The surface this antibody covers lies on an archaeal nucleoside 2-deoxyribosyltransferase. It consists of the exposed face of a helix, the loop and strand that follow it, and a charged patch a little further along the chain. Every structure and outcome described here is a computational prediction, and none comes from an assay.

The target sequence is: MKKVFIGQAVTGQDIESLKKEMERVYSALSQAGYKPYSTLEEEGRNKFQKAGDWIRHAFETIDKHDIFLAIVRTEHRSEGMLMEIGYVLSKKKKLVLAINKNVKNSYLADVADEVIEWETLDELESKLEKLKI

The starting heavy and light variable domains are: VH: EVQLQESGPSLVKPSQTLSLTCSVTGDSVSSDYWSWIRKFPGNKLEYMGYISDSGSTYYHPSLKSRISITRDTSKNQYYLQLNSVTTEDTATYYCASYYLQVWGAGTTVTVSS VL: DIVLTQSPATLSVTPGDSVSLSCRASQSKTNWFHWYQQKSHESPRLLIKYAFILHSGIPSRFSGSGSGTDFTLSINSVETEDFGMYFCQQRYRKRVTFGGGTKLEIK

Modelled complex:
């Protein structure tokens, strides 16, 4: 059973809206036979004092997963997500990129093992339900 | 925050139609999928079905011949109708969100003469 | 078509004990698998979603594990508010199935 860690930009987002979207992502991956997880589910529990502590915690969590799924919604480049991707590449862990079609000039597609392009959440959900890796 | 509340009769006679209402607050009934579940005496839970954001429905196969789930978007409510009830339909009925994370308080319906 | 078998039917423990509740699915279809708690005269409360994700507001003494056909809910150091009924639930496509429940009671 393959475990999927989901990385995404969180800072500056509407957290309740993001949680609602993540239910669709979790259900799609679970339907496809994966065990999804993201640190978004740790909101309110972990009280790290420094941003570096969060990143190191994320690395430890990624170590316990088989696949890193990066979800990119906009042109904004999250420092945290980029560090996580760098870690994933250095560990030779599987990197799947789910990138919105409206995002231009992304370097990330060149380093990913799989690329999923999407416009709507319905499309993303449908593609994740059928994900075979 | 989404909240759900069931309402309807607590007693229904055999062979009649059971009709329940779920009032939805904190979200639009037309913007999500909504479910009905029941719990029998003895703690057995049964998923009855849902109504989608487009108004399409899914029903549990064992109930398909006598169940109907509908909605009224102007009242922000959705409904359960169960035809030709028997004493075996005595249960606590819950409305719930599609992912079953938000549940109503439940309403107990007894089917008896 | 999926049947969920929960065991044991009743589990008697003293506060402070650590316990595991089992749920076996008749078929290995999906990890769309949840655990619920239900106390008397209350609606079900979601504890664990998608096999191992702790739901918002649920204490960390609860955890989920397993895959395929075998799923486990663990409670590390049971507290007095934890006594009640526990149900597993699995979803495959449109179908939703519940287990028969495990009663967690004070010894």
């Amino acid at each position: 059973m393959k475990k999927v860690f989901i990385g995404q930009a969180v800072t500056g987002q509407d957290i309740e809206s993001l949680k609602k979207e993540m239910e669709r992502v979790y259900s799609a991956l679970s339907q496809a036979g994966y065990k999804p997880y993201s640190t978004l589910e740790e909101e309110g529990r972990n009280k790290f004092q420094k941003a570096g502590d969060w990143i190191r915690h994320a690395f430890e969590t990624i170590d316990k997963h088989d696949i890193f799924l990066a979800i990119v919604r906009t042109e904004h480049r999250s420092e945290g997500m980029l560090m996580e991707i760098g870690y994933v590449l250095s560990k030779k862990k599987k990197l799947v990129l789910a990138i919105n079609k409206n995002v231009k000039n992304s370097y990330l597609a060149d380093v990913a093992d799989e690329v999923i392009e999407w416009e709507t959440l319905d499309e993303l959900e449908s593609k994740l339900e059928k994900l075979k890796i | 925050e989404v909240q759900l509340q069931e309402s309807g009769p607590s007693l229904v006679k055999p062979s009649q139609t059971l009709s329940l209402t779920c009032s939805v607050t904190g979200d639009s009934v037309s913007s999500d999928y909504w479910s009905w579940i029941r719990k029998f005496p003895g703690n057995k839970l049964e998923y009855m079905g849902y109504i989608s954001d487009s108004g399409s429905t899914y029903y549990h196969p064992s109930l398909k011949s006598r169940i109907s789930i509908t909605r009224d978007t102007s009242k922000n409510q959705y409904y359960l109708q169960l035809n030709s009830v028997t004493t075996e339909d005595t249960a606590t009925y819950y409305c719930a969100s599609y992912y079953l994370q938000v549940w109503g308080a439940g309403t107990t319906v007894t089917v008896s003469s | 078509d999926i049947v969920l078998t929960q065991s044991p039917a009743t589990l008697s423990v003293t506060p402070g004990d650590s316990v595991s509740l089992s749920c076996r699915a008749s078929q290995s279809k999906t990890n769309w698998f949840h655990w619920y708690q239900q106390k008397s005269h209350e609606s079900p409360r979601l504890l664990i979603k998608y096999a191992f994700i702790l739901h918002s507001g649920i204490p960390s003494r609860f955890s989920g594990s397993g895959s395929g056909t075998d799923f486990t809910l663990s409670i590390n150091s049971v507290e007095t508010e934890d006594f009640g009924m526990y149900f597993c639930q699995q979803r495959y496509r449109k179908r939703v199935t519940f287990g028969g429940g495990t009663k967690l009671e004070i010894k």

Residues are numbered sequentially along each chain, not by an antibody numbering scheme. Antibody residues are labelled heavy or light.

At the start, the light chain does most of the touching. Light T30, N31 and W32 in CDR-L1 sit around the end of the helix, at target S27, S30 and Q31. Light K49 forms salt bridges with target E23 and E41, while CDR-L2 spreads from the helix across the strand to target R45. The heavy chain reaches target K20 and E23. Each variant is built on the working design, the best so far, and compared with it.

The first variant is light T30→S. According to the prediction, it makes the antibody much worse at holding the target. The threonine hydrogen-bonds to the backbone of target S30, and with serine the antibody can no longer be placed reliably. Serine keeps the hydroxyl but lacks the methyl group, which may help orient that bond in this setting. The threonine stays.

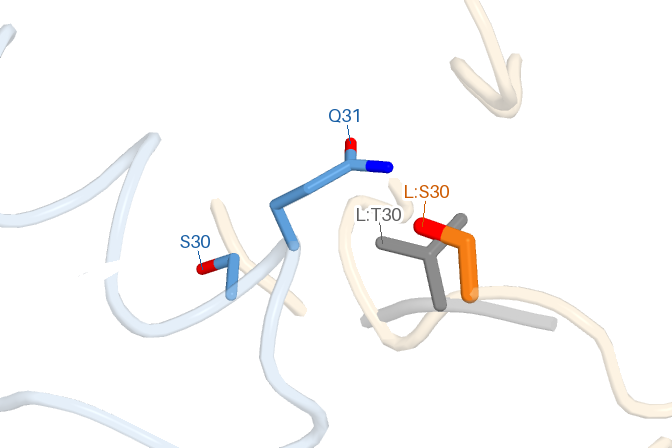
Light T30→S is laid onto the earlier design's pose near target S30 and Q31, with the old side chain gray, the new one orange and target residues blue. The close-ups each come from a single predicted structure, whose polar contacts are dashed; only those that persist from model to model count as bonds in the text.

With light S56→T, the modelled interaction suffers badly. The serine, in CDR-L2, only grazes target R45, yet the variant has no dependable docked position. A branched side chain might disturb the neighbouring light L54 and H55, which also contact that arginine, but the serine's own contact does not explain so large a loss. The mutation is dropped.

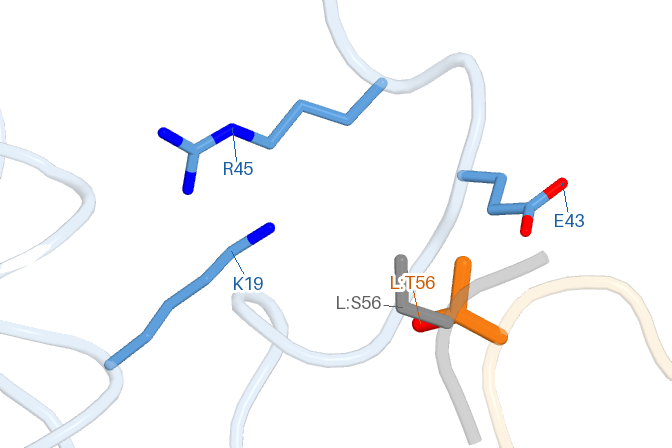
Light S56→T is shown with target K19, E43 and R45.

Modelling places heavy D27→Y far above the working design. The aspartate, in CDR-H1, forms a salt bridge with target K20, whereas the tyrosine packs against that lysine. Exposed salt bridges compete with water, and an aromatic ring can cover the hydrocarbon stem of a lysine, which may be the better bargain here.

Other contacts adjust too. Heavy Y99 now packs against target R24, light W32 hydrogen-bonds to target S27, and heavy Q101 loses its bond to target E23. Light T30 gives up its hydrogen bond and rests against target Q31 instead. This variant becomes the working design.

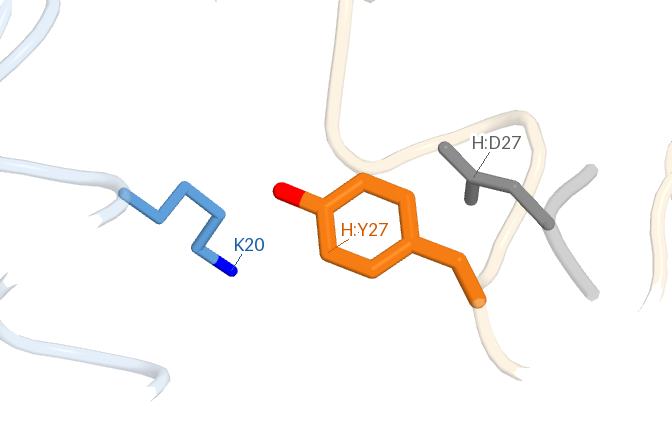
Heavy D27→Y is shown with target K20.

For heavy D53→Y, predicted binding shows a large decrease. In the working design this CDR-H2 aspartate forms a salt bridge with target R24, and the tyrosine replaces that with packing. It is the same kind of exchange as in the previous variant, with the opposite result. Target R24 already has heavy Y99 against it, so it may need a countercharge more than another ring. The aspartate is kept.

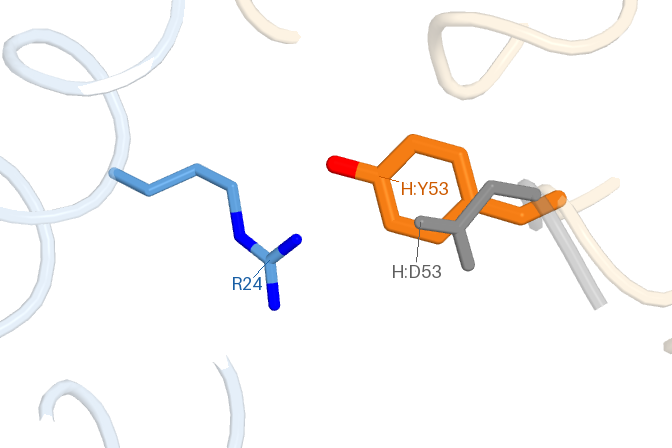
Heavy D53→Y is shown with target R24.

In the light I53→N variant, predicted recognition of the target is far poorer. The isoleucine, in CDR-L2, nestles against target Y26, Y37 and E41, and with asparagine no convincing complex emerges. The two side chains are similar in size, but a polar amide is probably a poor substitute for hydrocarbon beside two aromatic rings. The working design is unchanged.

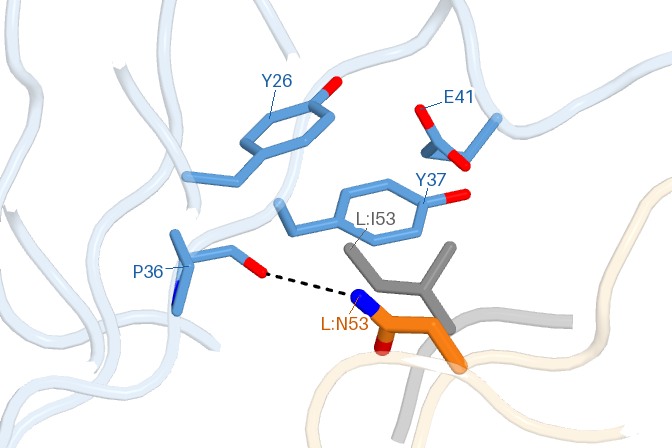
Light I53→N is shown with target Y26, P36, Y37 and E41.

Together, heavy Y99→A/light Y50→R are predicted to make the antibody much worse at holding the target. Heavy Y99, in CDR-H3, packs against target E23 and R24. Light Y50 hydrogen-bonds to the side chain and backbone of target E23 and to target S27, and packs against target Y26 and S27. Without both tyrosines, the antibody's position becomes uncertain. Removing two rings from the helix face plausibly costs a great deal, though the loss cannot be divided between the mutations. Neither is retained.

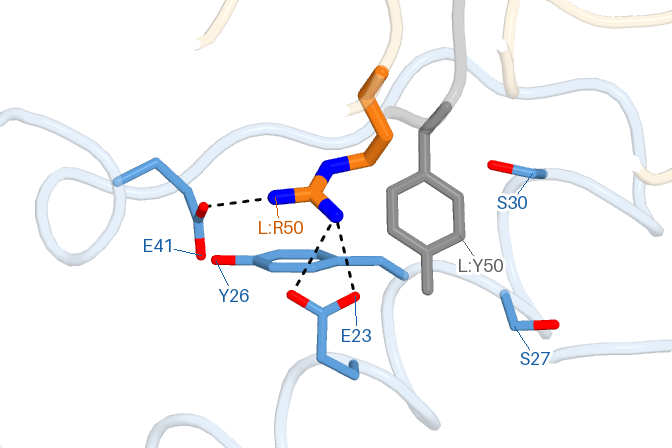
Light Y50→R is shown with target E23, Y26, S27, S30 and E41.

With heavy Y33→F, the computed interaction is essentially unaffected. The CDR-H1 tyrosine just brushes target R24, and the phenylalanine makes no consistent contact with the target. Light T30 regains its bond to the backbone of target S30, without evident benefit. The tyrosine's hydroxyl appears dispensable, but removing it brings no advantage, so the working design stands.

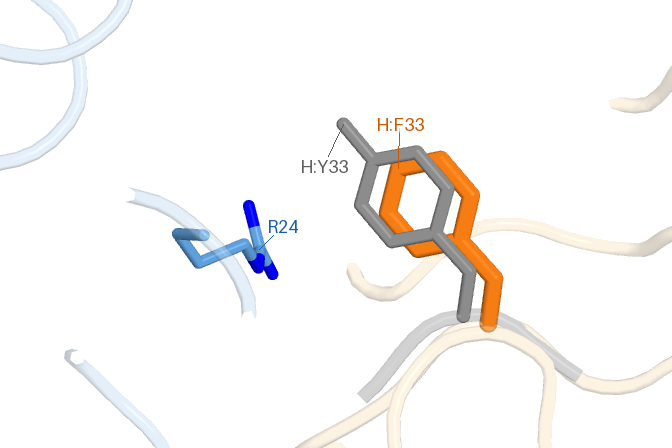
Heavy Y33→F is shown with target R24.

The prediction puts light R93→Y far below the working design. This CDR-L3 position hydrogen-bonds to target Q31 through its backbone. Tyrosine preserves the bond and adds packing against the same glutamine, but the antibody shifts, and light L54 and H55 lose their contacts with target R45. A local gain thus seems to be outweighed by losses across the interface. The arginine remains.

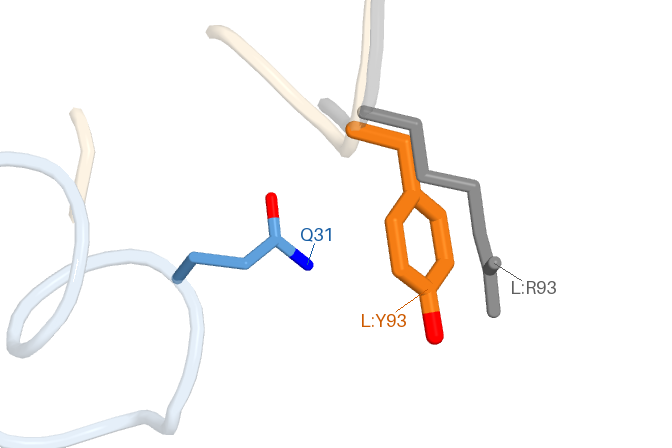
Light R93→Y is shown with target Q31.

Heavy S31→R brings a decrease in predicted binding. The serine, in CDR-H1, lightly touches target K20, and the arginine merely skims target S17. Meanwhile light W32 and Y50 both lose their hydrogen bonds to target S27. Those losses may account for the decline, and a positive charge near target K20 is unlikely to help. The variant is set aside.

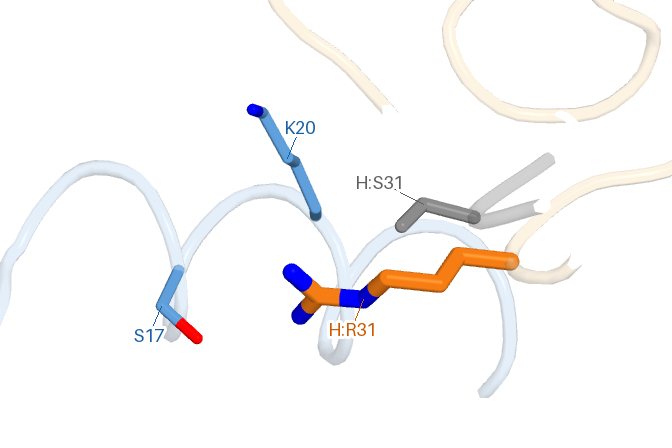
Heavy S31→R is shown with target S17 and K20.

Light T30→S now returns, on the design carrying heavy Y27, and predicted recognition is better. The threonine here packs against target Q31, while the serine only lightly touches target S30 and Q31. These contacts alone do not explain the gain. However, the threonine no longer makes the hydrogen bond it had at the start, so its methyl group may have become expendable. The same mutation can fare differently after a change in the other chain. This variant becomes the working design.

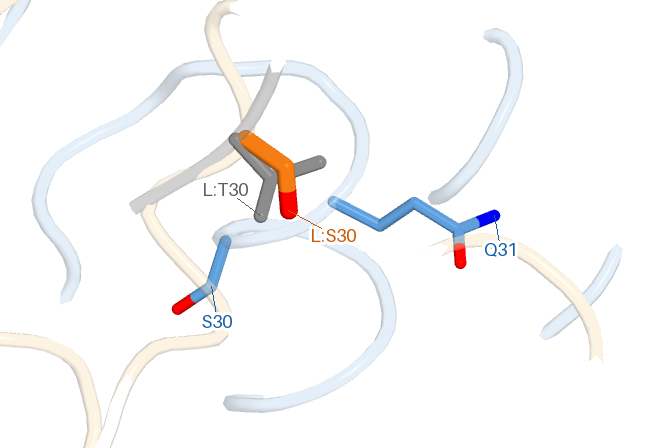
Light T30→S is shown with target S30 and Q31.

Light R93→G is expected to leave the antibody much worse at holding the target. The backbone bond to target Q31 survives and light S30 gains packing against that residue, but light N31 stops packing against target S30. Both glycine and tyrosine keep the backbone bond and still fare badly, which suggests that the arginine side chain matters, perhaps through its charge or by supporting the loop. It is kept again.

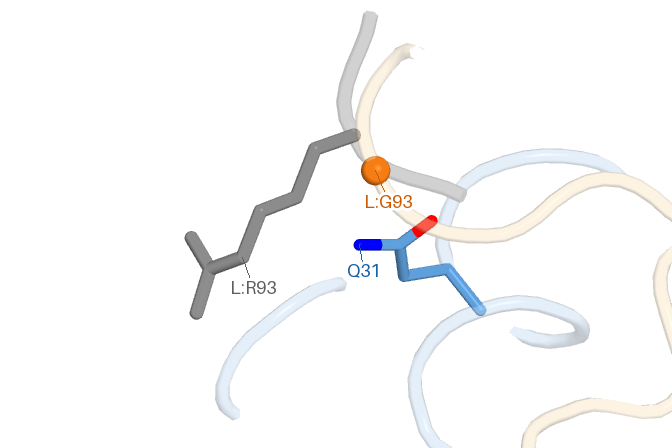
Light R93→G is shown with target Q31.

With heavy Y99→W/light W32→D, the modelled interaction benefits. The heavy tryptophan loses the hydrogen bond that tyrosine now makes to target R24, but it packs against target S27 as well as E23 and R24. The light aspartate keeps the old tryptophan's packing on target S27 and Q31 and hydrogen-bonds to both, where previously only target S27 was bonded. Light Y50 loses its own bond to that serine.

A broader ring may suit the helix face, and a carboxylate can accept hydrogen bonds from both a hydroxyl and an amide. Neither mutation is tested alone, so the credit belongs to the pair, and both enter the working design.

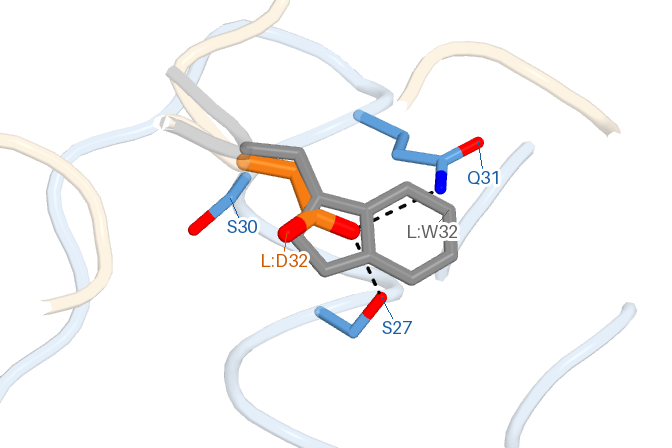
Light W32→D is shown with target S27, S30 and Q31.

Modelling ranks light S30→Q/light D32→S far below the working design. The glutamine packs against target Q31, but the new serine scarcely reaches it, and the aspartate's bonds to target S27 and Q31 disappear. Between the two mutations, light N31 loses its packing and backbone bond with target S30, along with its bond to target G33. Heavy V2 gains contact with target E16, and heavy S31 and W99 with target K20, apparently too little to offset the loosened CDR-L1. Either mutation could be responsible, and both are discarded.

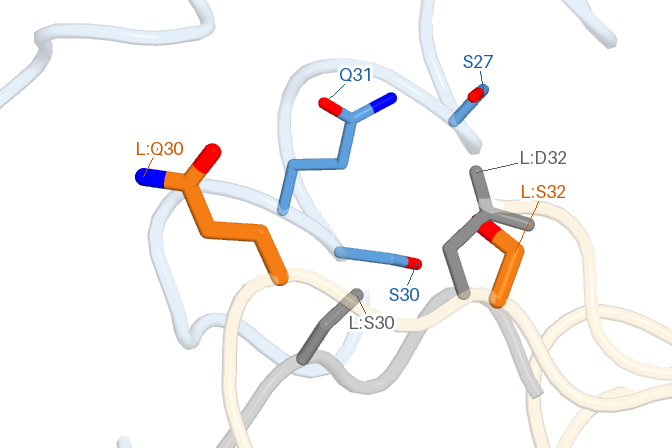
Light S30→Q/light D32→S are shown with target S27, S30 and Q31.

For light Y92→F, there is no appreciable change in predicted binding. Both rings, in CDR-L3, make only glancing contact with target Q31, so the hydroxyl seems to contribute little. The working design keeps its tyrosine.

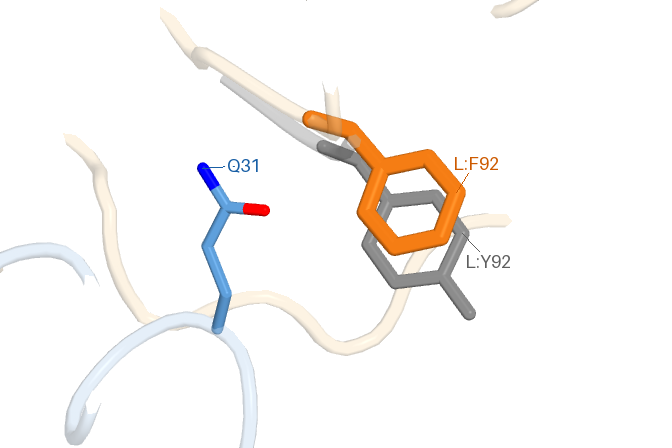
Light Y92→F is shown with target Q31.

The best design overall carries heavy D27→Y/heavy Y99→W/light T30→S/light W32→D. It has a confidently modelled interface and is predicted to bind far better than the starting antibody.

Its sequences are: VH: EVQLQESGPSLVKPSQTLSLTCSVTGYSVSSDYWSWIRKFPGNKLEYMGYISDSGSTYYHPSLKSRISITRDTSKNQYYLQLNSVTTEDTATYYCASYWLQVWGAGTTVTVSS VL: DIVLTQSPATLSVTPGDSVSLSCRASQSKSNDFHWYQQKSHESPRLLIKYAFILHSGIPSRFSGSGSGTDFTLSINSVETEDFGMYFCQQRYRKRVTFGGGTKLEIK

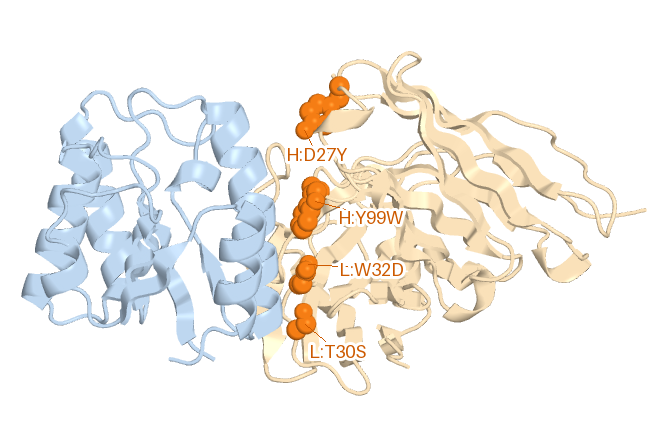
The whole final complex is shown with the target pale blue, the antibody pale orange and the side chains that differ from the start as orange spheres.

Against this target, the predictions favor aromatic cover along the helix: tyrosine at heavy 27 for target K20, tryptophan at heavy 99 across target E23, R24 and S27, and tyrosine at light 50. They also favor keeping charged partners in place, with heavy D53 opposite target R24. Light K49 bridges target E23 and E41 in both the starting and final designs, though it is never varied.

At the end of the helix, the favored arrangement is polar. Light N31 bonds to the target backbone, and light D32, selected together with heavy W99, bonds to target S27 and Q31. Serine is preferred at light 30, but only once heavy Y27 is present. Beside target Y26 and Y37, light 53 is best left as a hydrophobic isoleucine.

The predictions argue against replacing light R93, adding a branch at light 56, placing arginine at heavy 31, or stripping both rings from heavy 99 and light 50. The hydroxyls of heavy Y33 and light Y92 matter little. New contacts are not favored when they come at the cost of the light chain's hold on the helix end or on target R45.